User: My target is the HicB family antitoxin of a type II toxin-antitoxin system in Piscirickettsia salmonis.

Target sequence: MLRYKGYAAVVNFDDHDKILHGEILNIRDMVTFECEDLQGIELAFHNAVDDYVAMCKEKGRTPNKPYSGTTNLRLGTVLHEMCALAAAENDQSLNDWIIQQLNNSLHEHNNASKS

Starting nanobody: QVQLQESGGGLVQAGGSLRLSCAASGSTFSTYVFGWYRQAPGKEREFVAGILSRGRTYYADSVKGRFTISRDNAKNTVYLQMNSLKPEDTAVYYCAVNERYSSGVFSNFEGYWPYWGQGTQVTVSS

Predicted structure:
């Protein structure tokens, strides 16, 4: 996964056309990029982000941003109860407890991706 | 500087097909990114299809499976093959180009595109 200036993208390889390509994640606008080789694909991503943001500013339009830091979750009654009880047992708000679990999971994921 | 000229529009009955062409000036056509947009009366211009310099294609959900964008670098021409046409496809269709060859913005945000054609009318009768 590539990250740049608050944007993220997953790169895929098209074996038929022998090209690397990707899209910026979690924005409404479809912002895409491609490159023939691994050395160029990250630059293509950076250029796509910079061009997108610059064109939005030039035209007086706010760039789509993937993440506000806030989201609504539909936990369902069972999971909601389980999380709320766990948070109470740890003297945490539900929100703080959930954030801690997400951070723990991402820490494990980041360590796995280093190998 | 790139100049674009669309052609191939016309009147067609629902279920029919049309092929739009967009002739582009410039010696570096093969490096350009192209898009097709359309605008119905009283509506905003909307994205239809796009193609990157290496040929990877992208489509609006409303036309996916029915329309095909393609390019012919030898003829400096981009095409939009429109099949299974519906009255809702009635609009002026515009070709757009960006000289940035490794990326594209394929959405209703038309500000990405510095150069546009004059448009060709497509009318689909019921």
């Amino acid at each position: 996964m590539l990250r740049y200036k608050g944007y993220a993208a997953v790169v895929n390889f098209d074996d038929h056309d022998k090209i690397l390509h990707g899209e910026i994640l979690n924005i409404r606008d479809m912002v895409t990029f491609e490159c023939e080789d691994l050395q160029g694909i990250e630059l293509a991503f950076h250029n796509a982000v910079d061009d997108y943001v610059a064109m939005c500013k030039e035209k007086g339009r706010t760039p789509n941003k993937p993440y506000s830091g806030t989201t609504n979750l539909r936990l369902g009654t069972v999971l909601h109860e389980m999380c709320a009880l766990a948070a109470a047992e740890n003297d945490q708000s539900l929100n703080d407890w959930i954030i801690q679990q997400l951070n723990n999971s991402l820490h494990e994921h980041n360590n796995a991706s280093k190998s | 500087q790139v100049q674009l000229q669309e052609s191939g529009g016309g009147l067609v009955q629902a279920g029919g097909s049309l092929r739009l062409s967009c002739a582009a000036s410039g010696s570096t056509f093969s490096t350009y990114v192209f898009g097709w947009y359309r605008q119905a009366p009283g509506k905003e211009r909307e994205f239809v299809a796009g193609i990157l310099s290496r040929g990877r294609t992208y489509y609006a959900d409303s036309v996916k499976g029915r329309f095909t964008i393609s390019r012919d670098n030898a003829k400096n021409t981009v095409y939009l093959q429109m099949n299974s046409l519906k009255p809702e496809d009635t609009a002026v269709y515009y070709c757009a180009v960006n000289e940035r060859y490794s990326s594209g913005v394929f959405s209703n945000f038309e500000g990405y595109w510095p150069y546009w054609g004059q448009g060709t009318q497509v009318t689909v009768s019921s």

Where does the nanobody sit?

Advisor: Its CDR3 pairs backbone to backbone with the target strand from Met30 to Glu34 and lies against the helix carrying Asp51, Met55 and Lys59. CDR2 reaches the target's acidic Asp14, Glu34 and Glu36. Numbering runs sequentially along each chain, without an antibody scheme. All structures and effects on binding here are computed, not measured.

User: How should Y58V/R100Y rank against the starting design?

Advisor: Below it, by prediction. In CDR2, Val58 still touches target Met30 and Thr32, but in CDR3, Tyr100 gives up arginine's salt bridge to target Asp51. Binder Arg56 also loses its bridge to target Asp14. Lost charge pairing may be the cost, though neither change is tested alone.

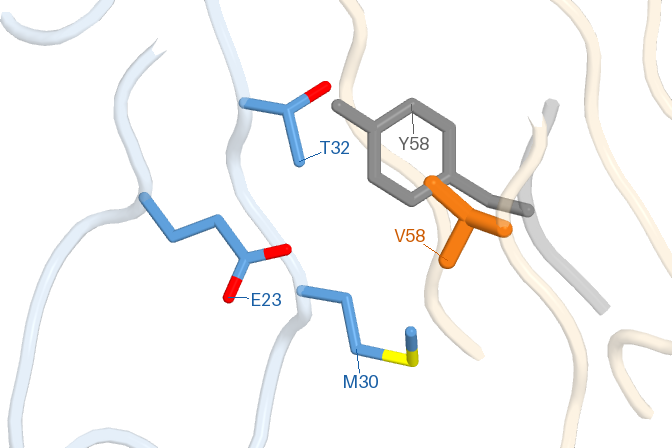
Y58V beside target Met30 and Thr32, with the old side chain gray, the new one orange and target residues blue. Here and below, any dashes link polar atoms that lie close in one sampled model; only those that persist from model to model count as bonds in the text.

User: Does F109Y outperform the current lead?

Advisor: No, it is predicted to underperform. Either ring at this CDR3 position rests against target Met55, Lys59 and Arg61, so the contacts don't explain the drop.

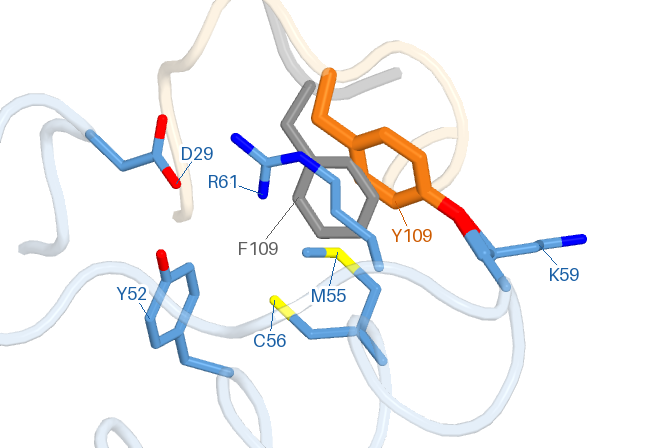
F109Y beside target Met55, Lys59 and Arg61.

User: Before I order S103V/G111H, does it hurt binding?

Advisor: Yes, predicted binding suffers. In CDR3, residue 103 trades target Phe33 for Ala48, and His111 leans on target Lys59, which glycine only grazes. Binder Val105 loses target Tyr52, perhaps because the added bulk shifts the loop.

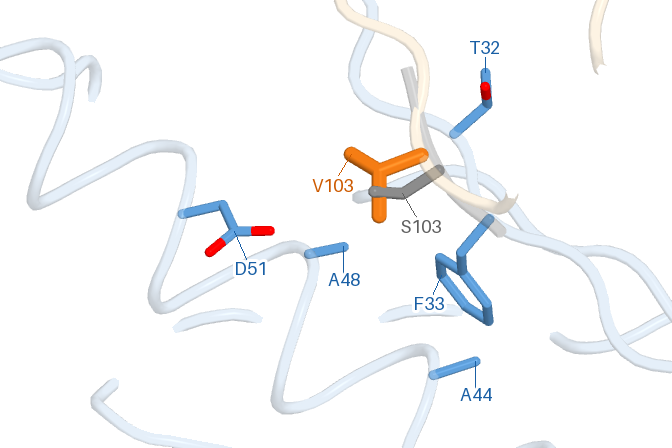
S103V near target Phe33 and Ala48.

User: Is binding stronger or weaker with F109H?

Advisor: Weaker, as modelled. His109 hydrogen-bonds to target Arg61 but lets go of Met55 and Lys59, suggesting that a smaller, polar ring covers the helix poorly. Binder Tyr101 gains contact with target Asp51, while binder Arg100 loses its salt bridge and Ser102 its backbone bond to target Glu34.

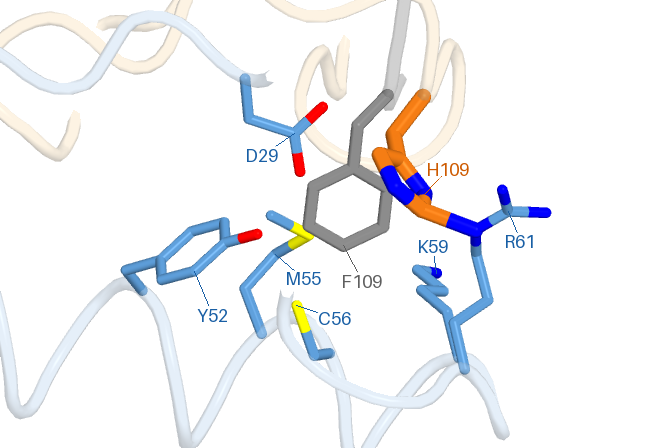
F109H beside target Met55, Lys59 and Arg61.

User: Where does F109Q rank against the current lead?

Advisor: Below it in predicted binding. Gln109 also hydrogen-bonds to target Arg61 and leaves Met55 and Lys59. The polar bond apparently cannot replace phenylalanine's packing.

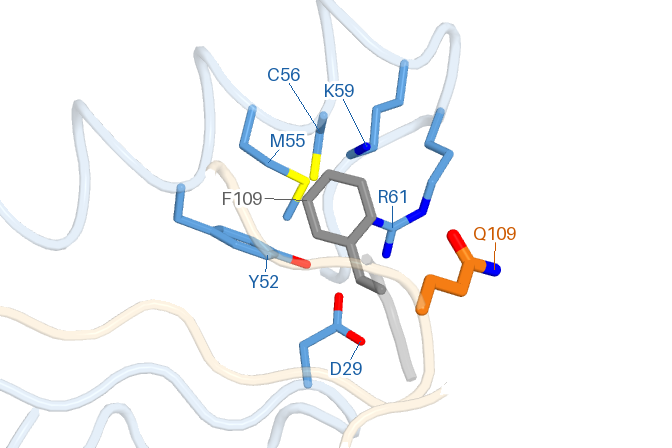
F109Q near target Met55, Lys59 and Arg61.

User: Does F109R beat the current lead?

Advisor: No, it is expected to bind less well. Arg109 loses the helix packing and only brushes target Arg61, whose like charge may deter it. Binder Tyr101 and Tyr112 pick up target Met55 and Cys56, respectively, but the binder's Arg100 salt bridge and Ser102 backbone bond disappear.

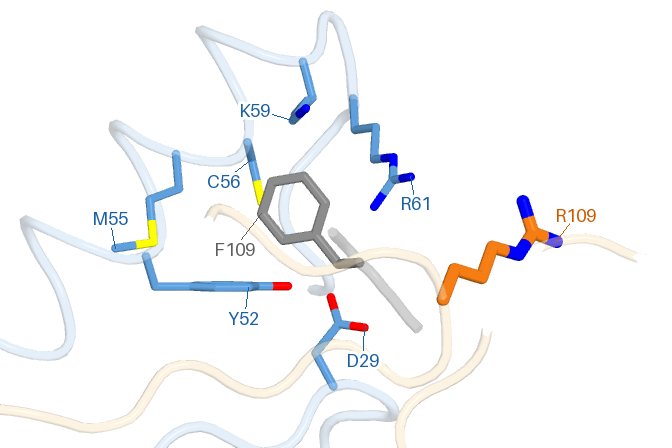
F109R near target Met55, Cys56 and Arg61.

User: If I order P114D, does binding suffer?

Advisor: No, it is predicted to improve, making this the current lead. Neither proline nor aspartate at this CDR3 position steadily touches the target, so the effect may come through loop shape. Binder Arg100 moves its salt bridge from target Asp51 to Glu58, and binder Tyr101 settles against Asp51. Binder Ser102 and Ser103 release target Glu34 and Phe33.

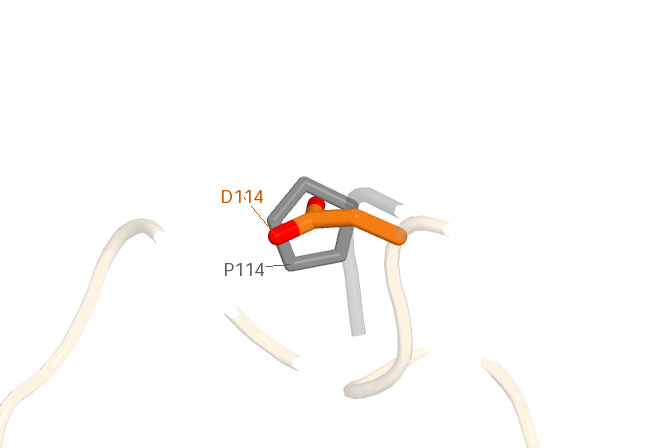
P114D, with no target residue close enough to draw.

User: Which word fits L52F/F109R, stronger or weaker?

Advisor: Weaker, by a large predicted margin. In CDR2, Phe52 touches target Glu34 as leucine does. Arg109 reaches target Tyr52 and forms a salt bridge with Asp29, but leaves Lys59 and sits near the positive Arg61. Binder Ser107 stops packing against that aspartate. Repulsion may contribute, although this step doesn't separate the changes.

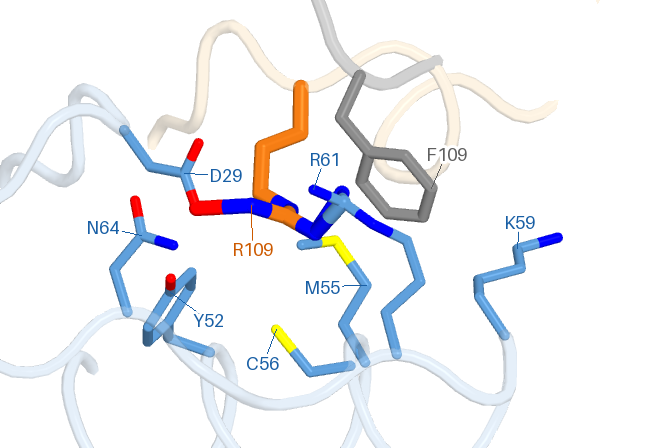
F109R among target Asp29, Tyr52, Met55 and Arg61.

User: How should L52S/Y112W rank?

Advisor: Above the current lead in predicted binding, so both changes carry forward with P114D. Ser52 replaces leucine's packing against target Glu34 with a hydrogen bond, which suits a carboxylate. In CDR3, the larger Trp112 keeps tyrosine's contact with target Met55 and extends to Asp51. Binder Arg100 gains target Met55 too, though it nears the positive Lys59. Either change could be responsible.

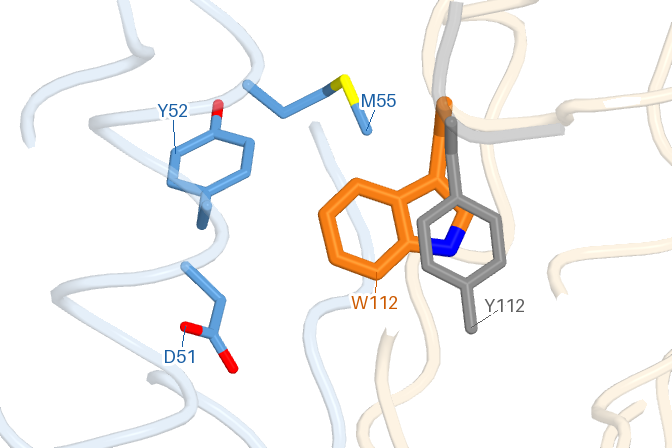
Y112W beside target Asp51, Tyr52 and Met55.

User: Does Y58W/N98S outperform that design?

Advisor: No, its computed binding is far worse. Trp58 meets target Met30 and Thr32 as tyrosine does, and CDR3 residue 98 has no steady target contact either way. Yet binder Arg100, Val105 and Phe106 lose their packing against target Met55, Tyr52 and Thr32, respectively, suggesting that one or both changes unsettle CDR3.

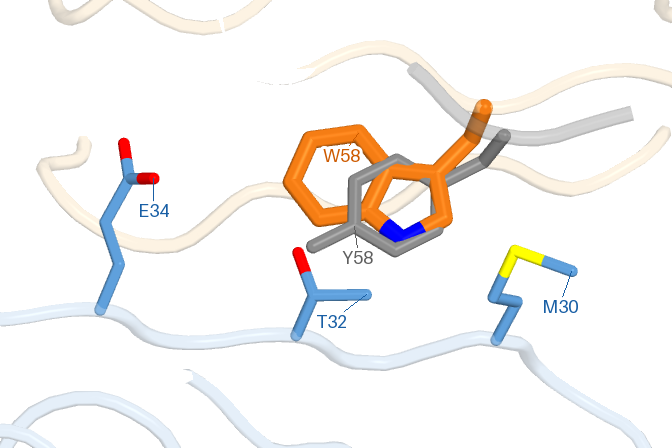
Y58W beside target Met30, Thr32 and Glu34.

User: Before F109Y goes on the order sheet, does it hurt the current lead?

Advisor: Yes, predicted binding suffers greatly. In this background Phe109 also touches target Cys56, which Tyr109 loses while keeping Met55, Lys59 and Arg61. Binder Arg100 slips off target Met55, and binder Trp112 off target Asp51. The added hydroxyl may fit this patch poorly.

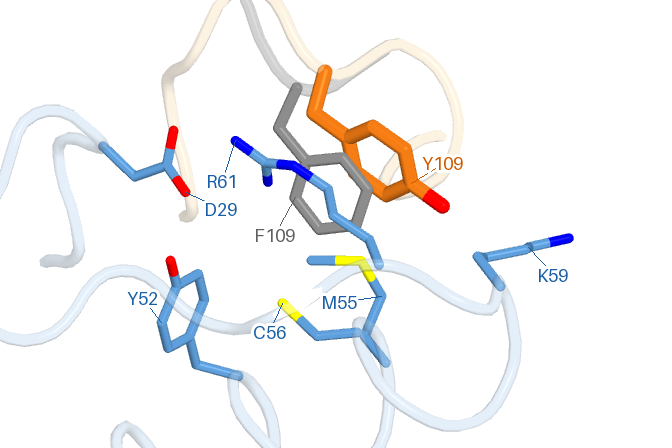
F109Y among target Met55, Cys56, Lys59 and Arg61.

User: Stronger or weaker with T31S?

Advisor: Neither; predicted binding is about equal. This CDR1 position makes no lasting target contact with or without threonine's methyl group, and the current lead keeps Thr31.

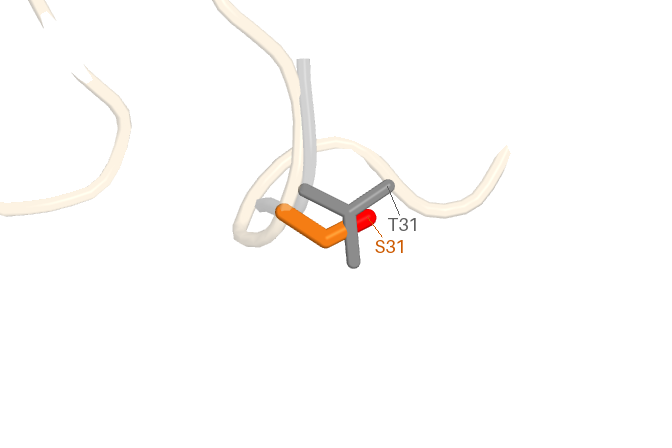
T31S, with no target residue near enough to show.

User: Where should V33I rank?

Advisor: Below the current lead, as computed. Neither side chain at this CDR1 position steadily contacts the target. However, binder Gly104 loses its backbone hydrogen bonds to target Thr32, and binder Val105 leaves target Val31, while binder Tyr58 gains a hydrogen bond to that threonine. The extra bulk may nudge CDR3 off the strand.

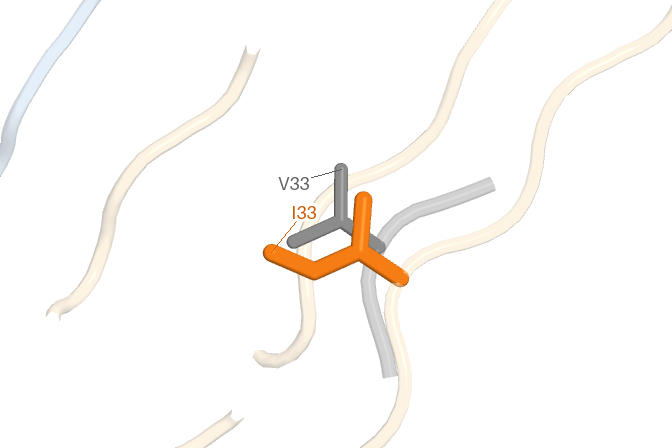
V33I, with no target residue within drawing range.

User: Does R54Q outperform the current lead?

Advisor: No, they are predicted to perform alike, and Arg54 stays in CDR2. Gln54 loses the salt bridge to target Glu36 but still packs against Ile19 and Glu34, adding a backbone hydrogen bond with the latter. That bridge seems replaceable.

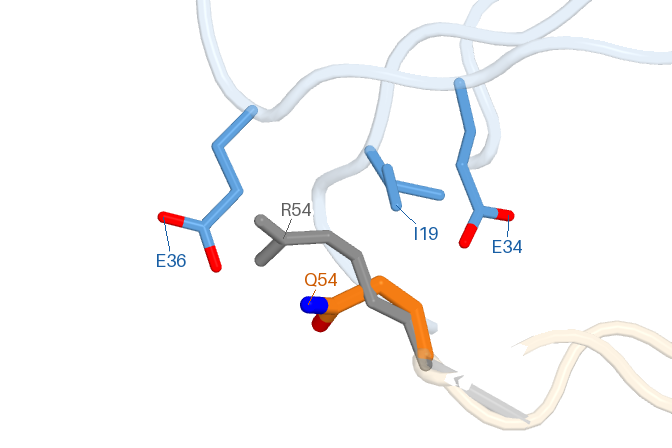
R54Q beside target Ile19, Glu34 and Glu36.

User: Before I order F109W, does it hurt binding?

Advisor: No, it is predicted to help, and it joins the current lead. Trp109 keeps phenylalanine's contacts with target Met55, Cys56, Lys59 and Arg61, and its broader, mostly nonpolar ring plausibly covers them better. Binder Val105 also gains target Asp29, and the backbone of binder Gly111 hydrogen-bonds to target Lys59.

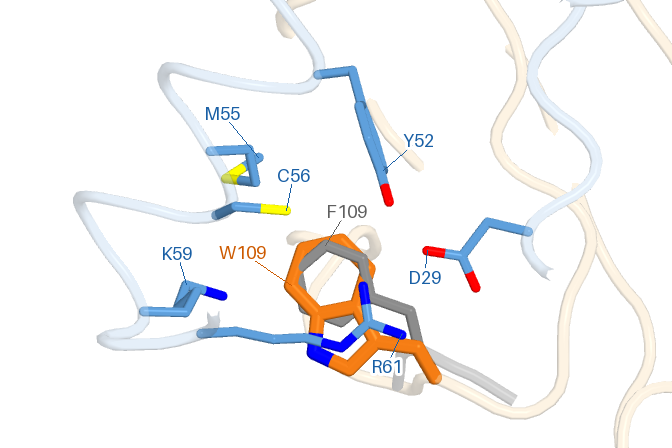
F109W among target Met55, Cys56, Lys59 and Arg61.

User: Which design is best overall?

Advisor: L52S/F109W/Y112W/P114D, which is predicted to bind far better than the start, with a confidently modelled interface.

Its sequence: QVQLQESGGGLVQAGGSLRLSCAASGSTFSTYVFGWYRQAPGKEREFVAGISSRGRTYYADSVKGRFTISRDNAKNTVYLQMNSLKPEDTAVYYCAVNERYSSGVFSNWEGWWDYWGQGTQVTVSS

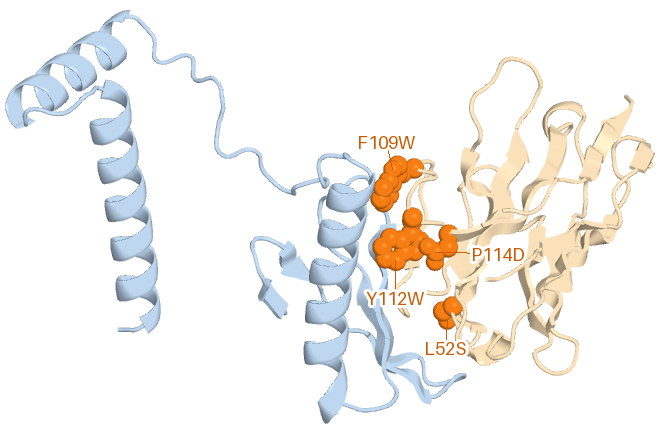
The final complex, with the target pale blue, the binder pale orange and the side chains changed by L52S/F109W/Y112W/P114D as orange spheres.

User: What does this target want from a binder?

Advisor: The predictions favor a CDR3 whose Gly104 and Phe106 backbones pair with target Thr32 and Met30, with binder Val105 packing alongside and Ser107 bonding to target Asp29. Binder position 109 does best with a large, mostly nonpolar aromatic, tryptophan ahead of phenylalanine. Binder Tyr101 and Trp112 cover target Asp51 and Met55, binder Arg100 offers target Glu58 a positive partner, and binder Asp114 appears to help indirectly.

In the favored CDR2, Tyr58 rests on the target strand, Arg56 pairs with target Asp14, and a small, polar Ser52 bonds to target Glu34, though L52S and Y112W are supported only together. Binder positions 31 and 54 tolerate the changes tried.

The predictions argue against tyrosine, histidine, glutamine or arginine at binder position 109, and against added bulk that may disturb CDR3, even at a position such as 33 that has no steady target contact.